Substitutions in a minibinder directed at a Lactococcus RelE/ParE family toxin

The binder covers a surface formed by two helices of the target, the loop joining them, and neighbouring strand and loop residues. The target is a type II toxin-antitoxin system RelE/ParE family toxin from Lactococcus, and the binder is a helical protein of 69 residues.

Target sequence: MNNVRLSTKAARDLERLRDFLYYQTRSRQVLRKFDREFENAKDSISKNPSGYPLLEHNKKIRKKYQWKYWYFFIDYSDEVVIQRIFHESENWLNNLE

Starting binder sequence: MTPAQEKELLSIVYDVIERAGDKALAQIARNMMASGVPAYRGFLRSIKTRSQLERLARVLDVEPEDLVN

Folding the sequences together gives this model.
């Protein structure tokens, strides 16, 4: 299994998405679902990072869909780094750097 | 909230309701999702009775007053 960590921007994305969900729903169940799906995404990426498609215009960045969210990550030789996290409805192409 | 954010929240909450098995609340959410302006706030406004509000609060693990305030 590969070590998976979040970039600074991905950590901010995660916090932003959790805060939005809690502020708007006040739902502990929605947050628990989000947290479970985030852990599932990390686990899937850790097991098979090369199994996810590369972006068409950036041959280093891979994308994984997991329950309403896209996870953008780079598979380095000794770790996997999640670079950004966006909801499926966000215009993520314009926000990737 | 933007229209995209309203639709986003509705979709997320719908999945939680459907997983919990509340068919009546799920149908209300599906109706809002199929509407011309799918929106979480519109779904909340469509909750008309105290009984529905209390069931929704239990499903979402939230206090009923948080849904109306």
């Amino acid at each position: 299994m590969n070590n998976v960590r979040l970039s600074t921007k991905a950590a901010r994305d995660l916090e932003r998405l959790r805060d939005f969900l809690y502020y708007q729903t006040r739902s502990r169940q929605v947050l628990r679902k989000f947290d479970r799906e985030f852990e599932n995404a990390k686990d899937s990426i850790s097991k098979n990072p090369s199994g996810y498609p590369l972006l068409e215009h950036n041959k280093k960045i891979r994308k994984k869909y997991q329950w309403k969210y896209w996870y953008f990550f780079i598979d380095y030789s000794d770790e996997v780094v999640i670079q950004r996290i966006f909801h499926e409805s966000e215009n993520w192409l314009n926000n990737l750097e | 909230m933007t229209p995209a954010q309203e639709k986003e929240l509705l979709s997320i909450v719908y999945d939680v309701i459907e997983r919990a098995g509340d068919k009546a609340l799920a149908q209300i959410a599906r109706n809002m999702m199929a509407s011309g302006v799918p929106a979480y706030r519109g779904f909340l406004r469509s909750i008309k009775t105290r009984s529905q509000l209390e069931r929704l609060a239990r499903v979402l693990d939230v206090e009923p007053e948080d849904l109306v305030n």

All structures and binding outcomes are computed predictions, unsupported by experiment. Each variant carries one binder substitution and is compared with the parent sequence, meaning the best design up to that point.

(1) Glu8Gly is predicted to be, in short, far better. In the binder's first helix, Glu8 lies against target His87 and hydrogen bonds to target Ser89, whereas glycine only grazes His87. Nearby, binder Leu9 exchanges target Phe20 for Thr25, and binder Ile12 gains contact with target Lys68. Binder Asp61 also adds a hydrogen bond between its backbone and that of target Arg28. Removing the side chain may let the helix seat more favorably. Gly8 is carried forward.

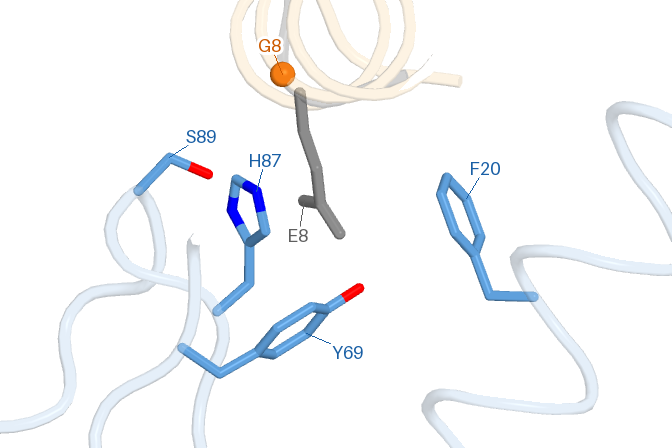
Glu8Gly, with the old side chain in gray, the new residue in orange, and target Phe20, Tyr69, His87 and Ser89 in blue. Throughout, dashed lines are the polar contacts of just the one model drawn; the description keeps to bonds found in a majority of the models.

(2) Asp61Gly is likely, relative to the parent sequence, to be highly detrimental to binding. Asp61, in a binder loop, forms salt bridges with target Arg28 and Arg32 and backbone hydrogen bonds with Arg28. Glycine makes only a marginal contact with target Gln29, and adjacent binder Leu60 loses its backbone pairing with target Arg28 and Gln29. Lost charge complementarity and a more flexible loop could both contribute. Asp61 is retained.

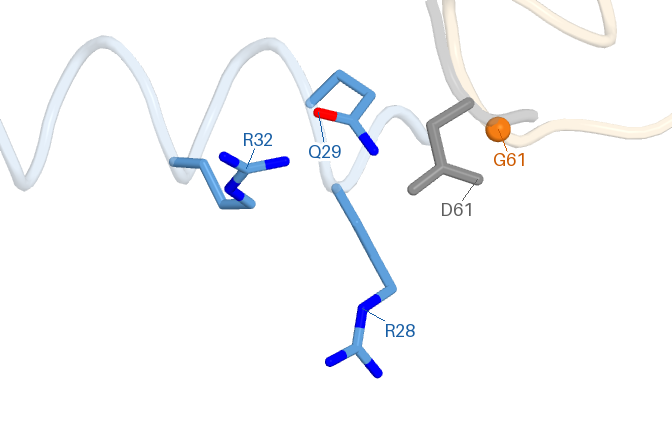
Asp61Gly with target Arg28, Gln29 and Arg32.

(3) Ile12Tyr seems to diminish predicted affinity greatly. Ile12 projects from the binder's first helix against target Leu21, Trp67 and Lys68. The variant cannot be placed reliably on the target, so no contacts can be assigned to the tyrosine. One plausible reading is that its large, hydroxyl-bearing ring does not fit a space suited to a compact aliphatic group. Ile12 stays.

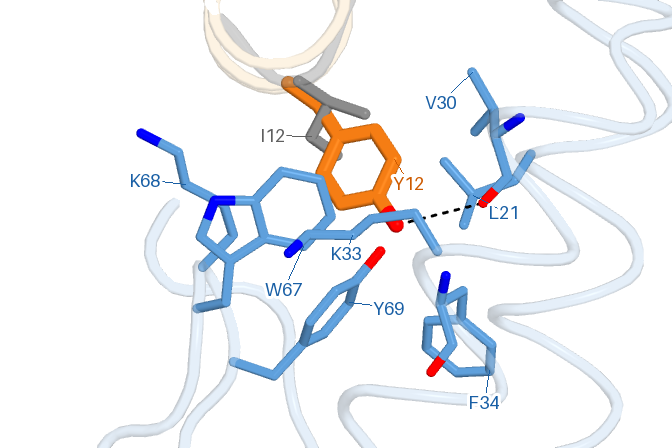
Ile12Tyr among target residues including Leu21, Val30, Trp67, Lys68 and Tyr69.

(4) The binder bearing Arg19Glu is expected to stick to the target better than the parent sequence. Arg19, on the first helix, places a positive charge close to target Lys33. Glutamate instead rests against that lysine and forms salt bridges with it and with target Arg36. Binder Asp15 also gains packing against target Trp67, while binder Asp61 loses packing against target Arg32 but keeps the salt bridge. The benefit probably comes from turning repulsion into attraction. Glu19 joins Gly8 in the parent sequence.

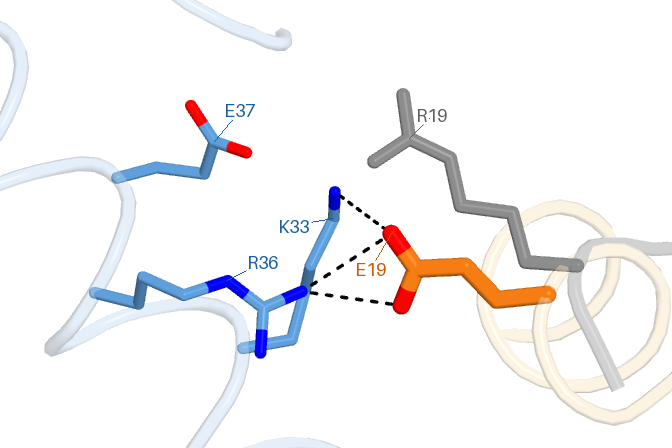
Arg19Glu with target Lys33, Arg36 and Glu37.

(5) In a word, the prediction for Glu19Asp is neutral. The shorter acid keeps the salt bridge to target Lys33, but no longer lies against it or reaches target Arg36. Binder Asp61 regains packing against target Arg32. This suggests that a negative charge near Lys33 matters more than side-chain length. Glu19 remains.

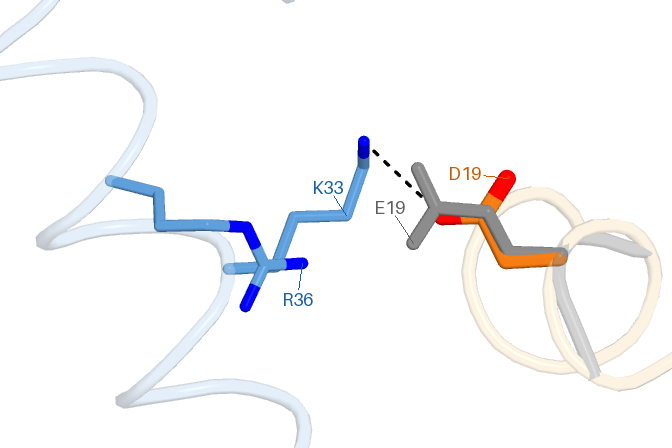
Glu19Asp with target Lys33 and Arg36.

(6) Ser11Gln is likely neutral for modelled binding. Ser11, on the binder's first helix, hydrogen bonds to target Lys68, while glutamine only brushes target Lys68 and Glu88. The bond appears dispensable, perhaps because binder Asp15 already pairs with the same lysine. Ser11 is kept.

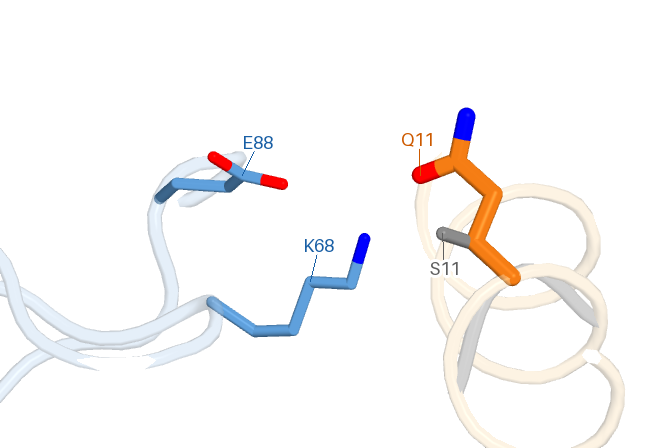
Ser11Gln with target Lys68 and Glu88.

(7) Ala4Glu seems to leave predicted affinity intact. The position lies near the start of the binder's first helix, where alanine and glutamate alike make only glancing contact with target Ser89. The added charge finds no partner, and the substitution is not carried forward.

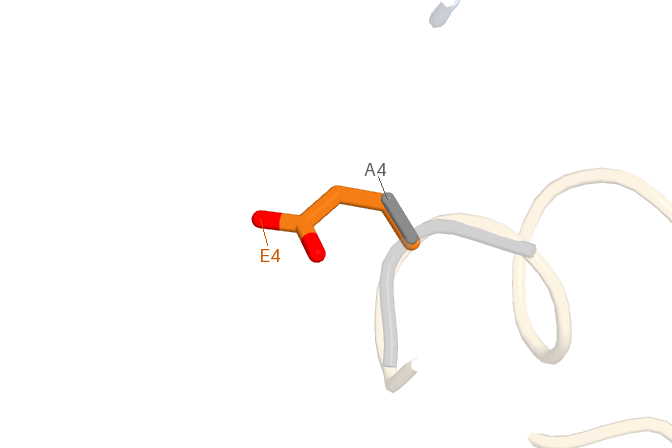
Ala4Glu, with no target residue near enough to be drawn.

(8) The binder bearing Asp15Asn is predicted to hold the target less well than the parent sequence. On the first helix, either residue lies against target Trp67 and hydrogen bonds to it, but the neutral amide cannot keep the salt bridge to target Lys68. A turn away, binder Glu19 loses its packing against target Lys33 and its salt bridge to target Arg36. Since aspartate and asparagine are similar in size, charge is the likely cause. Asp15 is retained.

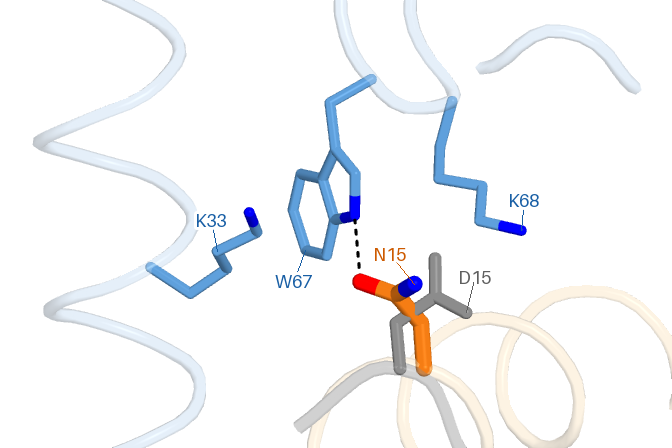
Asp15Asn with target Lys33, Trp67 and Lys68.

(9) The computed effect of Glu63Arg is best summed up as neutral. Glu63 sits in a binder loop at the fringe of target Arg28, and arginine there has no persistent contact with the target. The position is presumably too peripheral for a charge reversal to matter. Glu63 stays.

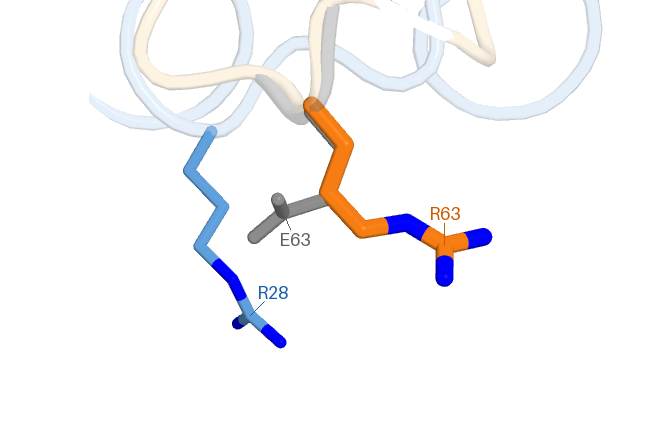
Glu63Arg with target Arg28.

(10) Leu60Thr is expected to be strongly detrimental to binding. Leu60, in the binder's fourth helix, makes backbone hydrogen bonds with target Ser27, Arg28 and Gln29. Threonine maintains no steady contact, and the binder shifts. Binder Gln5 leaves target Phe20, and binder Leu9 and Tyr40 leave target Thr25. New contacts, from binder Ile12, Ile28 and Asn31 to target Tyr69, Val30 and the Arg26 backbone respectively, do not compensate. A short, polar, beta-branched residue may disturb the helix geometry that presents the backbone to the target. Leu60 is kept.

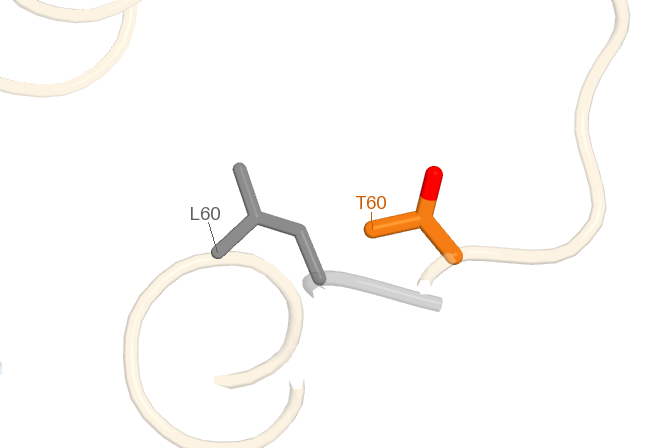
Leu60Thr, with the parent binder superposed on the variant's pose and no target residue near enough to be drawn.

(11) Asp66Trp appears to leave computed affinity unchanged. In the binder's fifth helix, both aspartate and tryptophan rest against target Arg26. The aspartate forms no salt bridge there, which may explain why exchanging its charge for a bulky ring makes little difference. The parent sequence is unaltered.

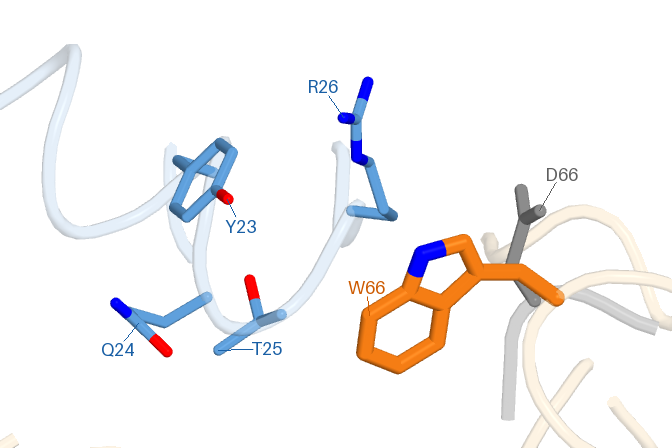
Asp66Trp with target Tyr23, Gln24, Thr25 and Arg26.

(12) The binder bearing Val13Thr is predicted to stick to the target about as well as the parent sequence. Val13, on the first helix, only skims target Thr25 and Val30, and the similarly shaped threonine has no lasting target contact. There seems to be little hydrophobic contact with the target to lose. Val13 remains.

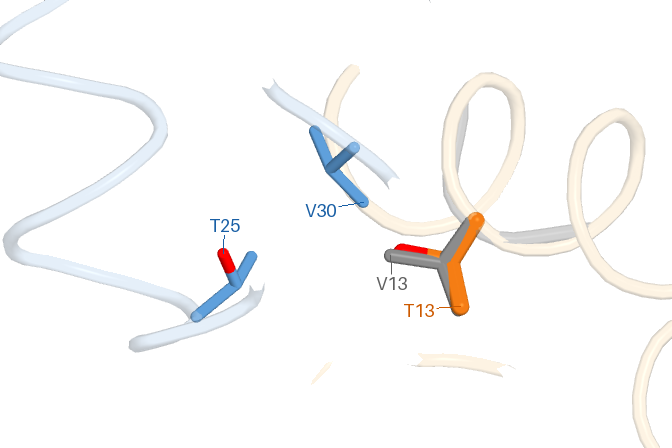
Val13Thr with target Thr25 and Val30.

(13) In a word, Gly8His is modelled as worse. Where glycine scarcely meets target His87, histidine presses against target Phe20 and His87 and hydrogen bonds to the latter. However, binder Ile12 loses target Leu21 while gaining Val30, and binder Asp15 loses packing against target Trp67. Like glutamate, histidine makes more local contact than glycine yet ranks below it, suggesting that bulk here compromises the seating of the helix. Gly8 is retained.

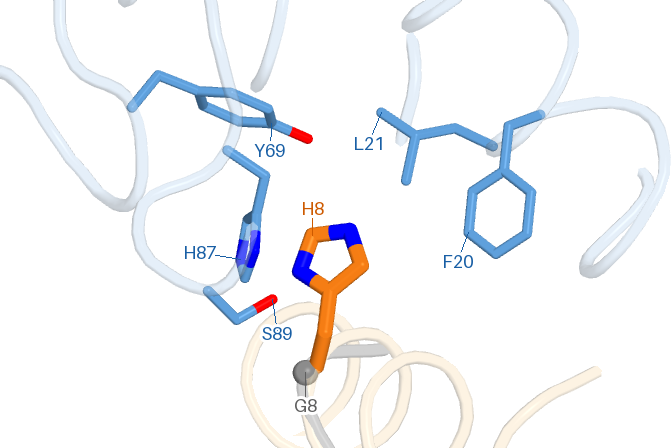
Gly8His with target Phe20, Leu21, Tyr69, His87 and Ser89.

(14) Asp66Ser is likely, relative to the parent sequence, neutral for predicted binding. Serine contacts target Arg26 as aspartate does. Binder Ile12 and Val62 gain contact with target Tyr69 and Ser27 respectively, while binder Asp61 loses its backbone-to-backbone bond with target Arg28. Taken with the tryptophan variant, this implies little preference for size or charge at the position. Asp66 stays.

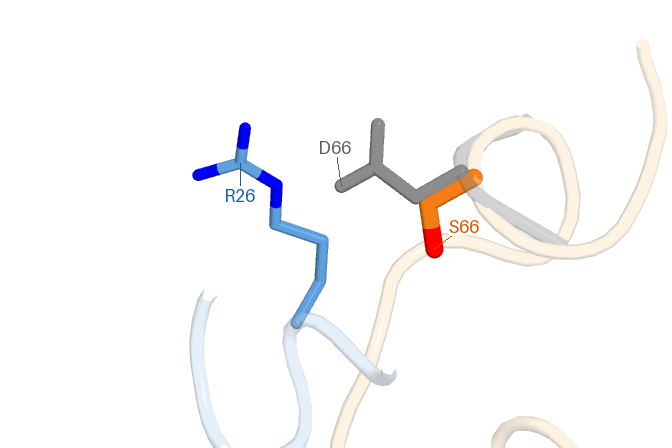
Asp66Ser with target Arg26.

(15) Leu60Met seems to preserve modelled affinity. Methionine keeps the backbone hydrogen bonds with target Ser27 and Gln29, loses that with Arg28, and adds packing against target Thr25 and Ser27. Unlike threonine, it shares leucine's nonpolar, helix-favoring character and lack of a beta branch, which may keep the backbone in place. Leu60 remains.

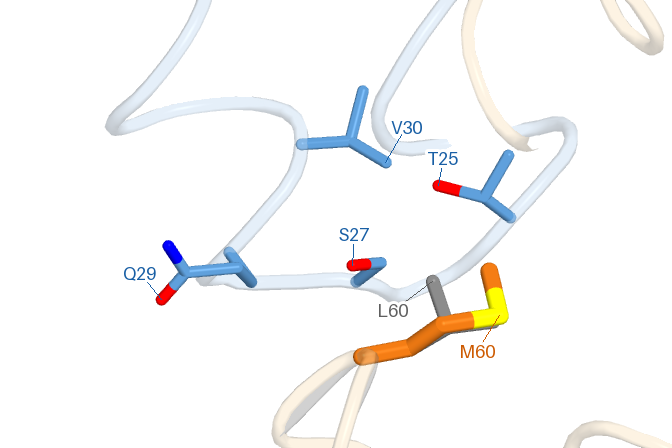
Leu60Met with target Thr25, Ser27, Gln29 and Val30.

(16) The binder bearing Ala4Ser is expected to hold the target as well as the parent sequence. Serine, like alanine and glutamate, makes only faint contact with target Ser89, consistent with a tolerant position at the rim of the interface. Ala4 is kept.

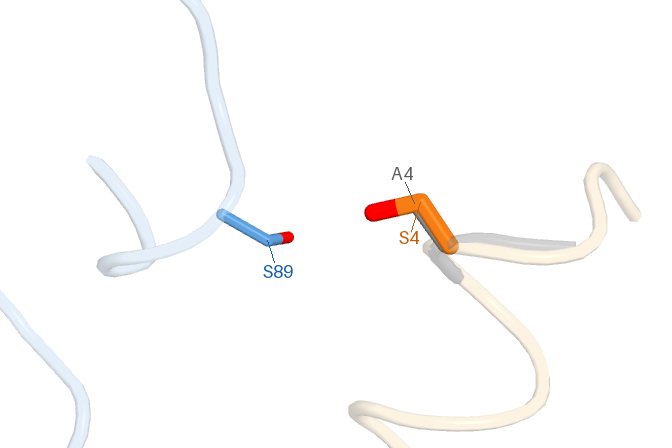
Ala4Ser with target Ser89.

The best design overall carries Glu8Gly and Arg19Glu. Its predicted binding is far better than that of the starting design, and its interface is modelled with confidence.

Final binder sequence: MTPAQEKGLLSIVYDVIEEAGDKALAQIARNMMASGVPAYRGFLRSIKTRSQLERLARVLDVEPEDLVN

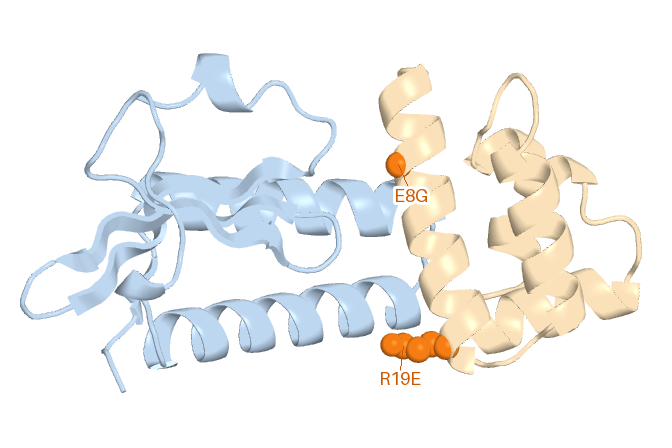
The final complex, with the target in pale blue, the binder in pale orange and the residues that differ from the start as orange spheres.

The predictions favor a binder anchored in two regions. Along the first helix, they prefer glycine at position 8, a compact aliphatic side chain at 12 against target Leu21 and Trp67, an acid at 15 for target Lys68, and either acid at 19 for target Lys33. Binder Met1, Gln5, Leu9 and Val16, along with Tyr40 and Val62 elsewhere, supply further packing but are not varied. In the second region, the predictions favor leucine or methionine at binder position 60, with backbone hydrogen bonds to target Ser27 and Gln29, followed by Asp61 paired with target Arg28 and Arg32.

Binder positions 4, 11, 13, 63 and 66 tolerate the substitutions examined. The features to avoid are bulky side chains at 8, tyrosine at 12, loss of the acid at 15 or 61, a positive charge at 19 and threonine at 60. On this basic surface, predicted binding appears to depend more on well-placed acids and unobstructed packing than on simply adding contacts.